# Refining a minibinder against a Sphingomonas PepSY domain

The binder covers a glutamate-rich stretch of β-strands, and the loops around it, on a PepSY domain-containing protein from an unclassified Sphingomonas.

Target sequence: MKTLALIATGLMIAPAPARADQPGQDWISIGQAERVLHREGYRLIEIEPEDDHWEGEATRHGRTWDFRMSPKTGRIIAMEPDTD

Starting binder, a helical chain of 72 residues: MSIEEAVEEIAERTYRFGGLPPFLRYLEEHGYDLEEAYRELARYLRERGKGSKRRRERYERMIERFRRYLEQ

The predicted pose of the binder on its target:
């Protein structure tokens, strides 16, 4: 008499889908960020989400600036000329 | 259109205004090979980052995020 003990491996819990880091749902939109920059005389070139801020580049008067922006309020945290 | 040309066009249209999330969404929706696109985006960003320490640092962080995305 042989007892067949099939250990049914439970369905492996699928790992949560990997996602690129995304802006938080309560972050201002890119359009809102662009309007903030425009009010200060900047034209947006590039913007991407970082862990805790919007980060990117903008122009004003022919110069390129690197900026960081508060994600929930749109306050410009840093605005530095892009020089090496 | 080659994958190299496609990645450059997609990056100019979507990555520059939103970083990786819209870029990856476009690639996945249109069936692009993500590993090949990773290599090409990394090349694109490293070239675009020449001459700017801040841009290069920003792009290297995003390249690393893409690599982690592929490894999960």
């Amino acid at each position: 008499m042989k007892t067949l003990a099939l250990i049914a491996t439970g369905l492996m819990i699928a790992p949560a889908p990997a996602r690129a880091d995304q802006p938080g749902q309560d972050w201002i939109s890119i359009g809102q960020a662009e309007r903030v920059l425009h009010r200060e005389g900047y034209r947006l070139i590039e913007i991407e989400p970082e862990d805790d801020h919007w980060e990117g580049e903008a122009t004003r008067h022919g110069r390129t600036w690197d900026f960081r922006m508060s994600p929930k309020t749109g306050r410009i945290i840093a605005m530095e000329p892009d020089t090496d | 259109m080659s994958i190299e040309e496609a990645v450059e066009e997609i990056a100019e249209r979507t990555y520059r205004f939103g970083g990786l999330p819209p870029f990856l969404r476009y690639l996945e929706e249109h069936g692009y090979d993500l590993e090949e696109a990773y290599r090409e985006l990394a090349r694109y960003l490293r070239e675009r980052g020449k001459g700017s320490k801040r841009r290069r640092e920003r792009y290297e962080r995003m390249i690393e995020r893409f690599r982690r995305y592929l490894e999960q």

Every structure here, and every gain, loss or tie in binding, is computed rather than measured. Each mutant makes swaps in the reference, the best binder so far, and replaces it only if predicted to bind better.

## 1. G18Y+Y69L

Should the binder carry G18Y+Y69L, its predicted affinity falls sharply. In the reference, the loop residue Gly18 makes a backbone hydrogen bond with the target's Ile47, and Tyr69 rests against the target's Ala18 and Arg19. The mutant has no reliable bound structure. A ring at position 18 may crowd the backbone pairing, though either swap could be responsible.

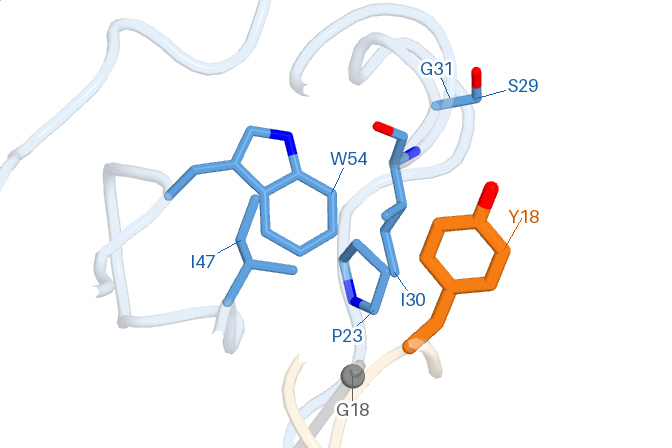
G18Y near the target's Pro23, Ile30, Ile47 and Trp54, with the old side chain in gray, the new one in orange and target residues in blue. Throughout, dashed lines are the polar contacts of just the one model drawn; the description keeps to bonds found in a majority of the models.

## 2. L20I+P21D

Set against the reference, L20I+P21D is predicted to be far inferior. In the binder's second helix, Leu20 grazes the target's Ala20 and Pro21 leans on the target's Gln22. The mutant cannot be placed with confidence. Aspartate may be repelled by the target's nearby Asp21, but the newly β-branched position 20 could also matter.

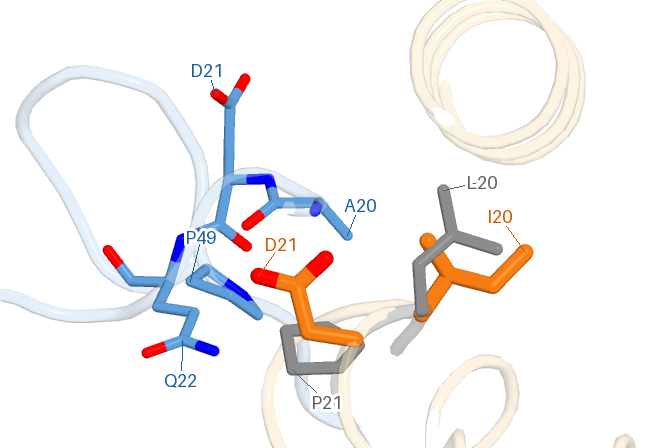
L20I+P21D beside the target's Ala20, Asp21, Gln22 and Pro49.

## 3. R16Y+R58H

By the model's reckoning, R16Y+R58H is a much weaker binder than the reference. Arg16, in a loop, hydrogen-bonds to the target's backbone at Ile45 and Ile47. Arg58, in the fourth helix, forms salt bridges with the target's Glu46, Glu48, Glu57 and Asp66. No convincing complex emerges, plausibly because tyrosine and a mostly neutral histidine cannot replace the lost positive charges.

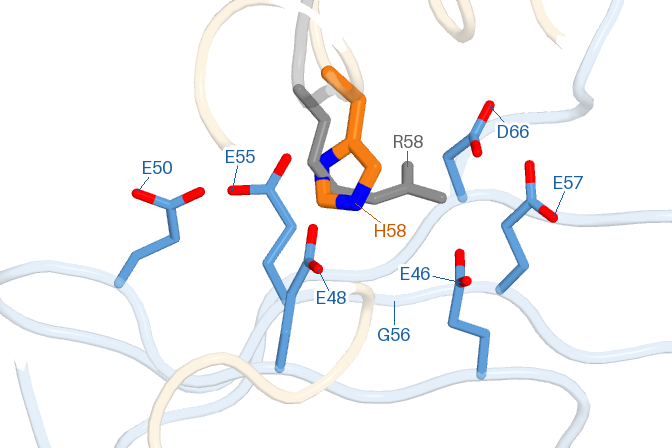
R58H among the target's Glu46, Glu48, Glu55, Glu57 and Asp66.

## 4. Y15R+F17Q

With Y15R+F17Q, the binder's predicted affinity rises. Tyr15, in the first helix, hydrogen-bonds to the target's Glu48. Arg15 instead forms a salt bridge with the target's Glu46 and takes over Arg16's backbone bond to the target's Ile47. Gln17 gives up phenylalanine's packing against the target's Leu44 and Ile45, and Arg58 loses its bridge to the target's Glu48.

The new charge pairing may outweigh these losses, although neither swap is tested alone. This mutant becomes the reference.

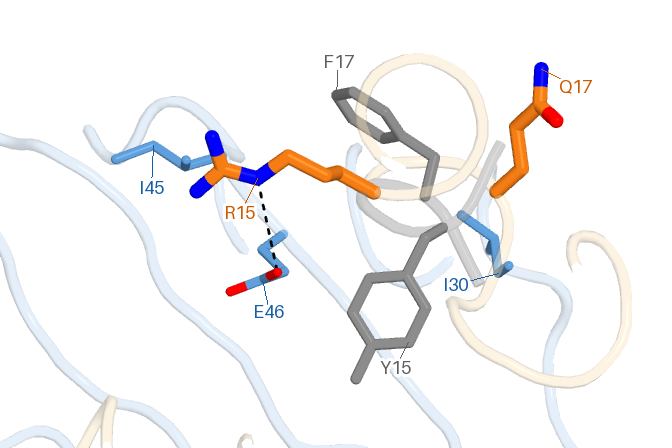
Y15R+F17Q with the target's Ile30, Ile45 and Glu46.

## 5. R16Q+R58E

Compared with the new reference, R16Q+R58E has far poorer modelled binding. Arg16 now pairs with the target's Glu34, an ionic bond that glutamine cannot make. Glu58 would also put a negative charge among the target's carboxylates. Repulsion and lost salt bridges probably explain why no dependable binding mode appears.

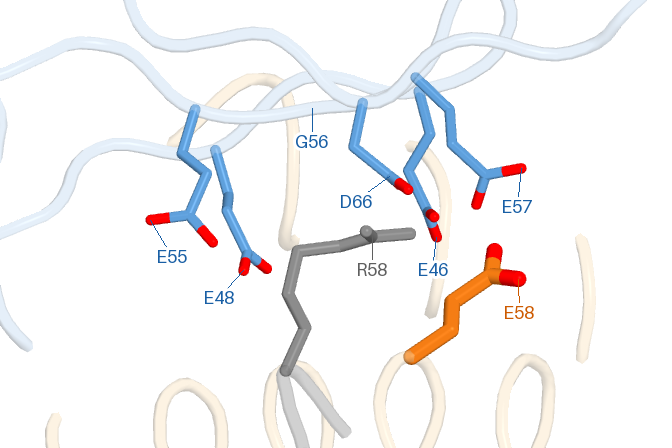
R58E facing the target's Glu46, Glu48, Glu57 and Asp66.

## 6. R54A

The model rates R54A a stronger binder than the reference. Arg54, early in the fourth helix, lies against the target's Asp66 and bridges to its Glu80; alanine keeps only the Asp66 contact. Meanwhile Arg58 regains the target's Glu48, and Arg16 trades packing on the target's Ile45 for a hydrogen bond to its Leu44 backbone.

A small, helix-favoring residue may let the neighbors settle better, so a salt bridge is not always worth keeping. R54A is carried forward.

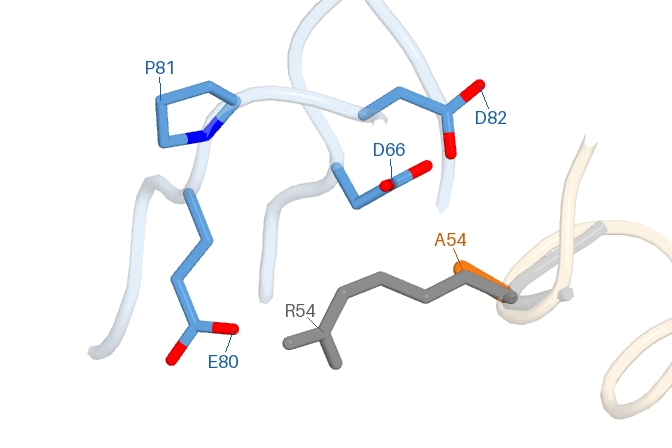
R54A near the target's Asp66, Glu80 and Asp82.

## 7. G19R+R68K

Should the binder take on G19R+R68K, its computed affinity drops steeply. Gly19 only brushes the target's Ile47, and Arg68 has no lasting partner on the target. These sparse contacts do not explain why the mutant's placement becomes uncertain. The loop may need glycine's small size or flexibility.

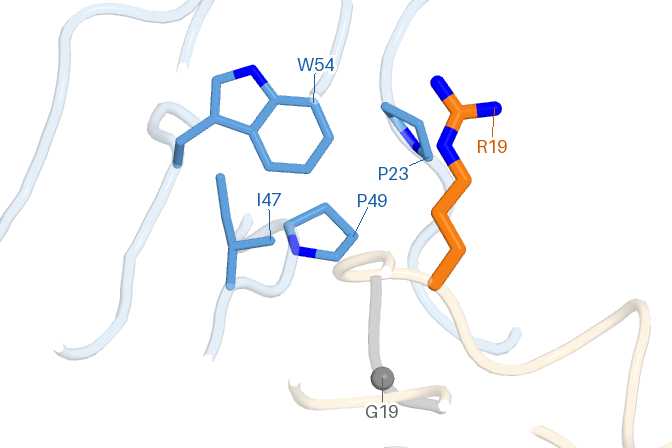
G19R near the target's Pro23, Ile47, Pro49 and Trp54.

## 8. P21L+R58V

P21L+R58V is set against the reference, and its predicted binding is far inferior. Pro21 sits against the target's Asp21 and Gln22, while Arg58 reaches into the acidic strands. No trustworthy complex forms. Short, uncharged valine is the likelier cause, though leucine may contribute.

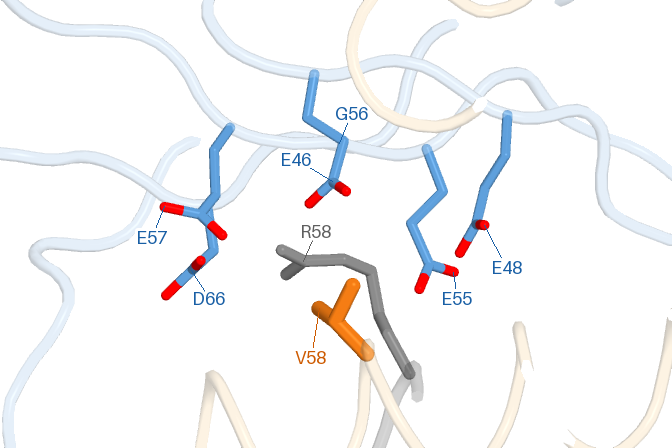
R58V opposite the target's Glu46, Glu48, Glu57 and Asp66.

## 9. R58F+R65K

By the model's estimate, R58F+R65K binds much more weakly than the reference. The binder shifts: Phe58 leaves arginine's acidic partners and lands on the target's Gln22, Pro23 and Pro49. Lys65 holds no steady contact, whereas Arg65 bridges to the target's Asp21 and Glu50. Gly18 also loses its bond to the target's Ile47. The new nonpolar contacts apparently cannot make up for the lost polar ones.

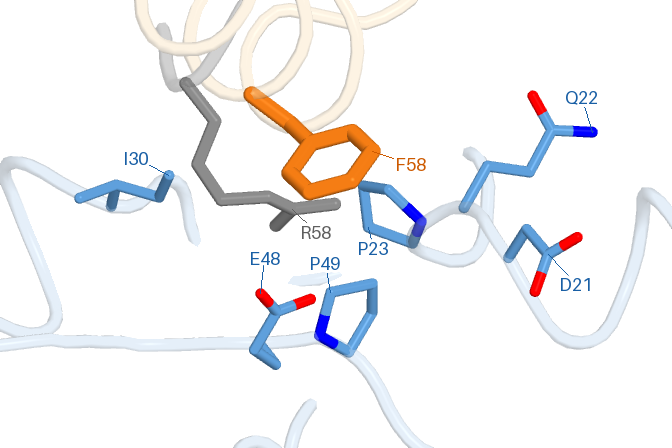
R58F with the target's Gln22, Pro23, Glu48 and Pro49.

## 10. G18F+R65L

If the binder carries G18F+R65L, its affinity is expected to fall a long way. Phenylalanine adds bulk where Gly18 meets the target's Ile47, and leucine cannot keep Arg65's salt bridges to the target's Asp21 and Glu50. Either change could account for the lack of a credible bound structure.

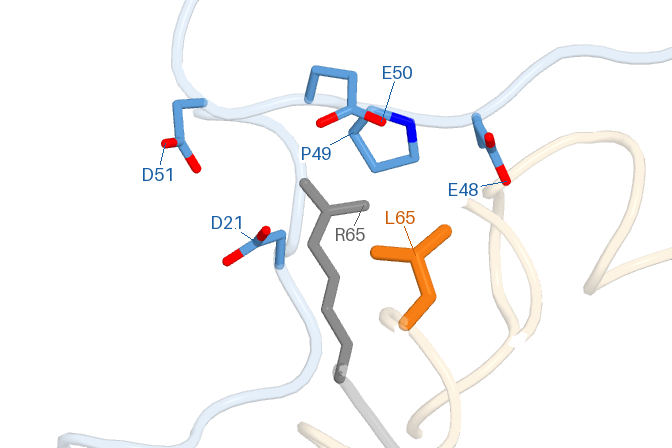
R65L near the target's Asp21, Glu50 and Asp51.

## 11. Y59F+Q72N

Next to the reference, Y59F+Q72N shows inferior predicted binding. Phe59, in the fourth helix, still lies against the target's Glu46 but lacks the hydroxyl through which tyrosine hydrogen-bonds to it. At the C-terminus, the shorter Asn72 loses glutamine's contact with the target's Ala18. Both losses may count.

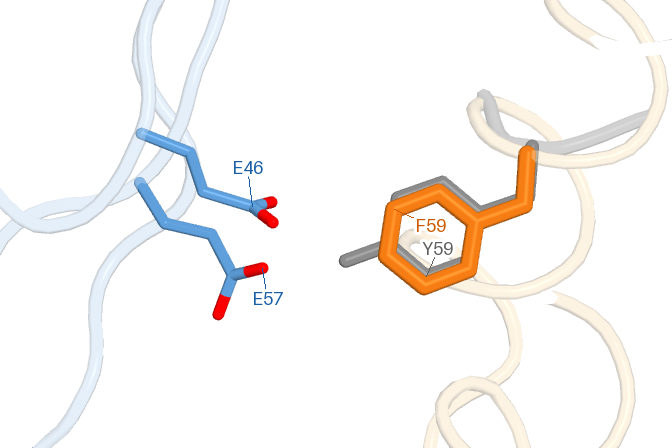
Y59F beside the target's Glu46 and Glu57.

## 12. P21Q

By the model's reckoning, P21Q is about as good a binder as the reference. Glutamine keeps proline's contacts with the target's Asp21 and Gln22 and adds a hydrogen bond to the latter. That bond may merely replace one with water. Proline appears dispensable here, but with no gain it stays.

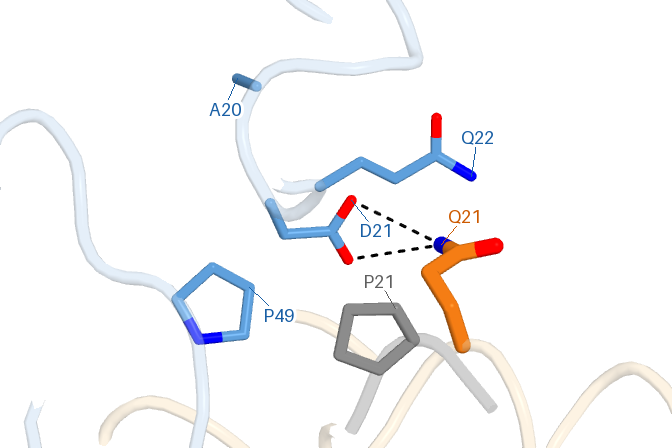
P21Q with the target's Ala20, Asp21, Gln22 and Pro49.

## 13. R58I

Should the binder carry R58I alone, its predicted affinity plunges. Isoleucine offers no charge to the target's Glu46, Glu48, Glu57 and Asp66, and the model finds no secure placement. This single swap shows that replacing Arg58 can be enough for a large predicted loss, in line with the earlier double mutants at this position.

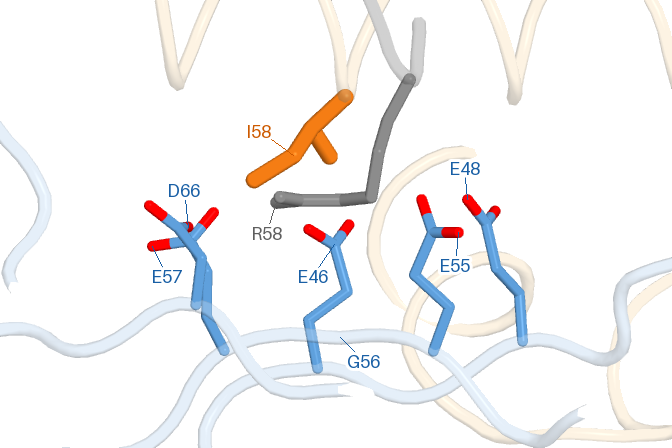
R58I among the target's Glu46, Glu48, Glu57 and Asp66.

## 14. S52Q+Y69M

Set against the reference, S52Q+Y69M is computed to bind less well. Ser52, in the loop before the fourth helix, hydrogen-bonds to the target's Asp82, while glutamine merely rests against it. Met69 loses tyrosine's light touch on the target's Ala18 and Arg19. Serine's short reach may suit that bond, though the two effects cannot be separated.

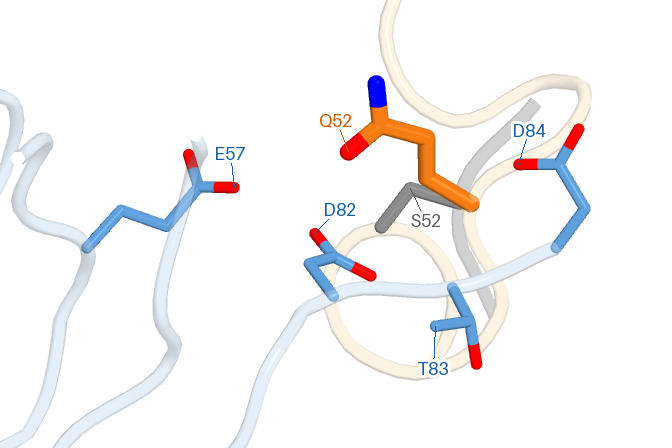
S52Q near the target's Glu57, Asp82 and Asp84.

## 15. S52H+R65Y

The model judges S52H+R65Y a far weaker binder than the reference. The swaps remove the hydroxyl that Ser52 offers the target's Asp82 and the charge that Arg65 offers its Asp21 and Glu50. The resulting complex is too uncertain to interpret, but rings may be poor substitutes at these acidic loops.

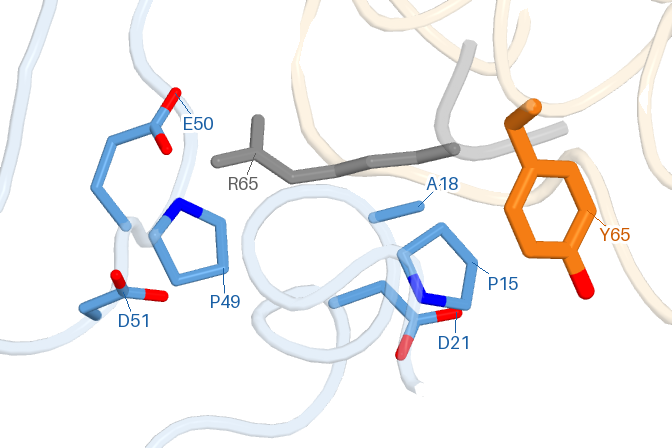
R65Y near the target's Asp21, Pro49, Glu50 and Asp51.

## 16. R56A+M62R

Should the binder carry R56A+M62R, its predicted affinity goes up. Both sites lie in the fourth helix, and position 56 has no stable target contact before or after. Met62 just reaches the target's Glu48, whereas Arg62 forms salt bridges with its Glu46 and Glu48. Arg58 lets go of the target's Asp66.

The new bridges are the likeliest source of the gain, although Ala56 could help by steadying the helix. The mutant becomes the reference.

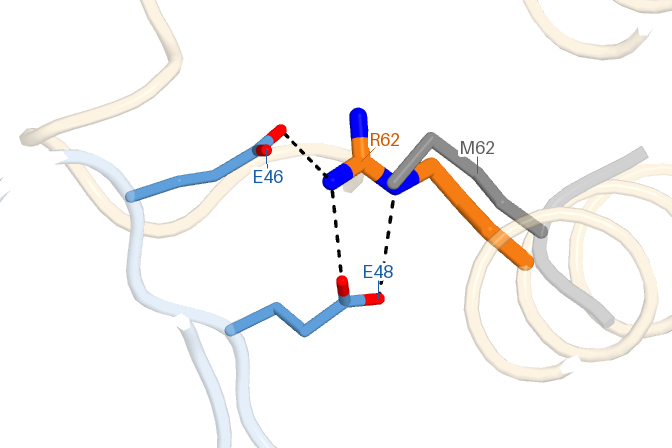
M62R with the target's Glu46 and Glu48.

## 17. R16W+R65E

R16W+R65E is compared with this reference, and its modelled binding is far inferior. Tryptophan cannot keep Arg16's salt bridge to the target's Glu34. Glutamate reverses the charge of Arg65, which now pairs with the target's Glu50 and Asp51. Lost attraction and added repulsion probably leave the mutant without a well-defined binding mode.

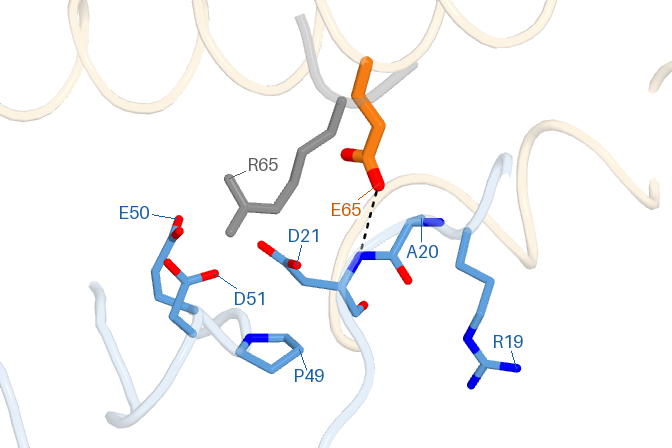
R65E near the target's Asp21, Glu50 and Asp51.

## What this target wants from a binder

The best design carries Y15R+F17Q+R54A+R56A+M62R. It is predicted to bind far better than the starting binder, with a confidently modelled interface.

Final sequence: MSIEEAVEEIAERTRRQGGLPPFLRYLEEHGYDLEEAYRELARYLRERGKGSKARAERYERRIERFRRYLEQ

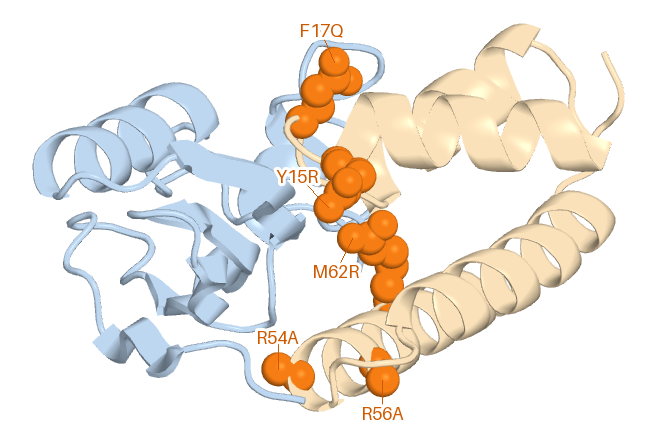
The final complex, with the target in pale blue, the binder in pale orange and the side chains that differ from the start as orange spheres.

The predictions favor arginines placed to reach the target's acidic strands. Arg58 has the clearest support, bridging to the target's Glu46, Glu48 and Glu57, with Arg15 and Arg62 joining the same cluster. Around it, Arg16 meets the target's Glu34, Arg55 its Glu57, Arg61 its Glu50 and Glu55, and Arg65 its Glu50 and Asp51. Placement seems to matter more than total charge, since alanine is preferred to arginine at binder position 54.

The predictions also favor glycine at binder positions 18 and 19, beside the target's Ile47, and hydroxyls at Ser52 and Tyr59 for the target's Asp82 and Glu46. Position 21 accepts proline or glutamine. They disfavor bulk in the glycine loop and neutral or acidic replacements for Arg16, Arg58 and Arg65. Of these warnings, only the one for Arg58 is backed by a single swap; the rest come from double mutants and are less certain.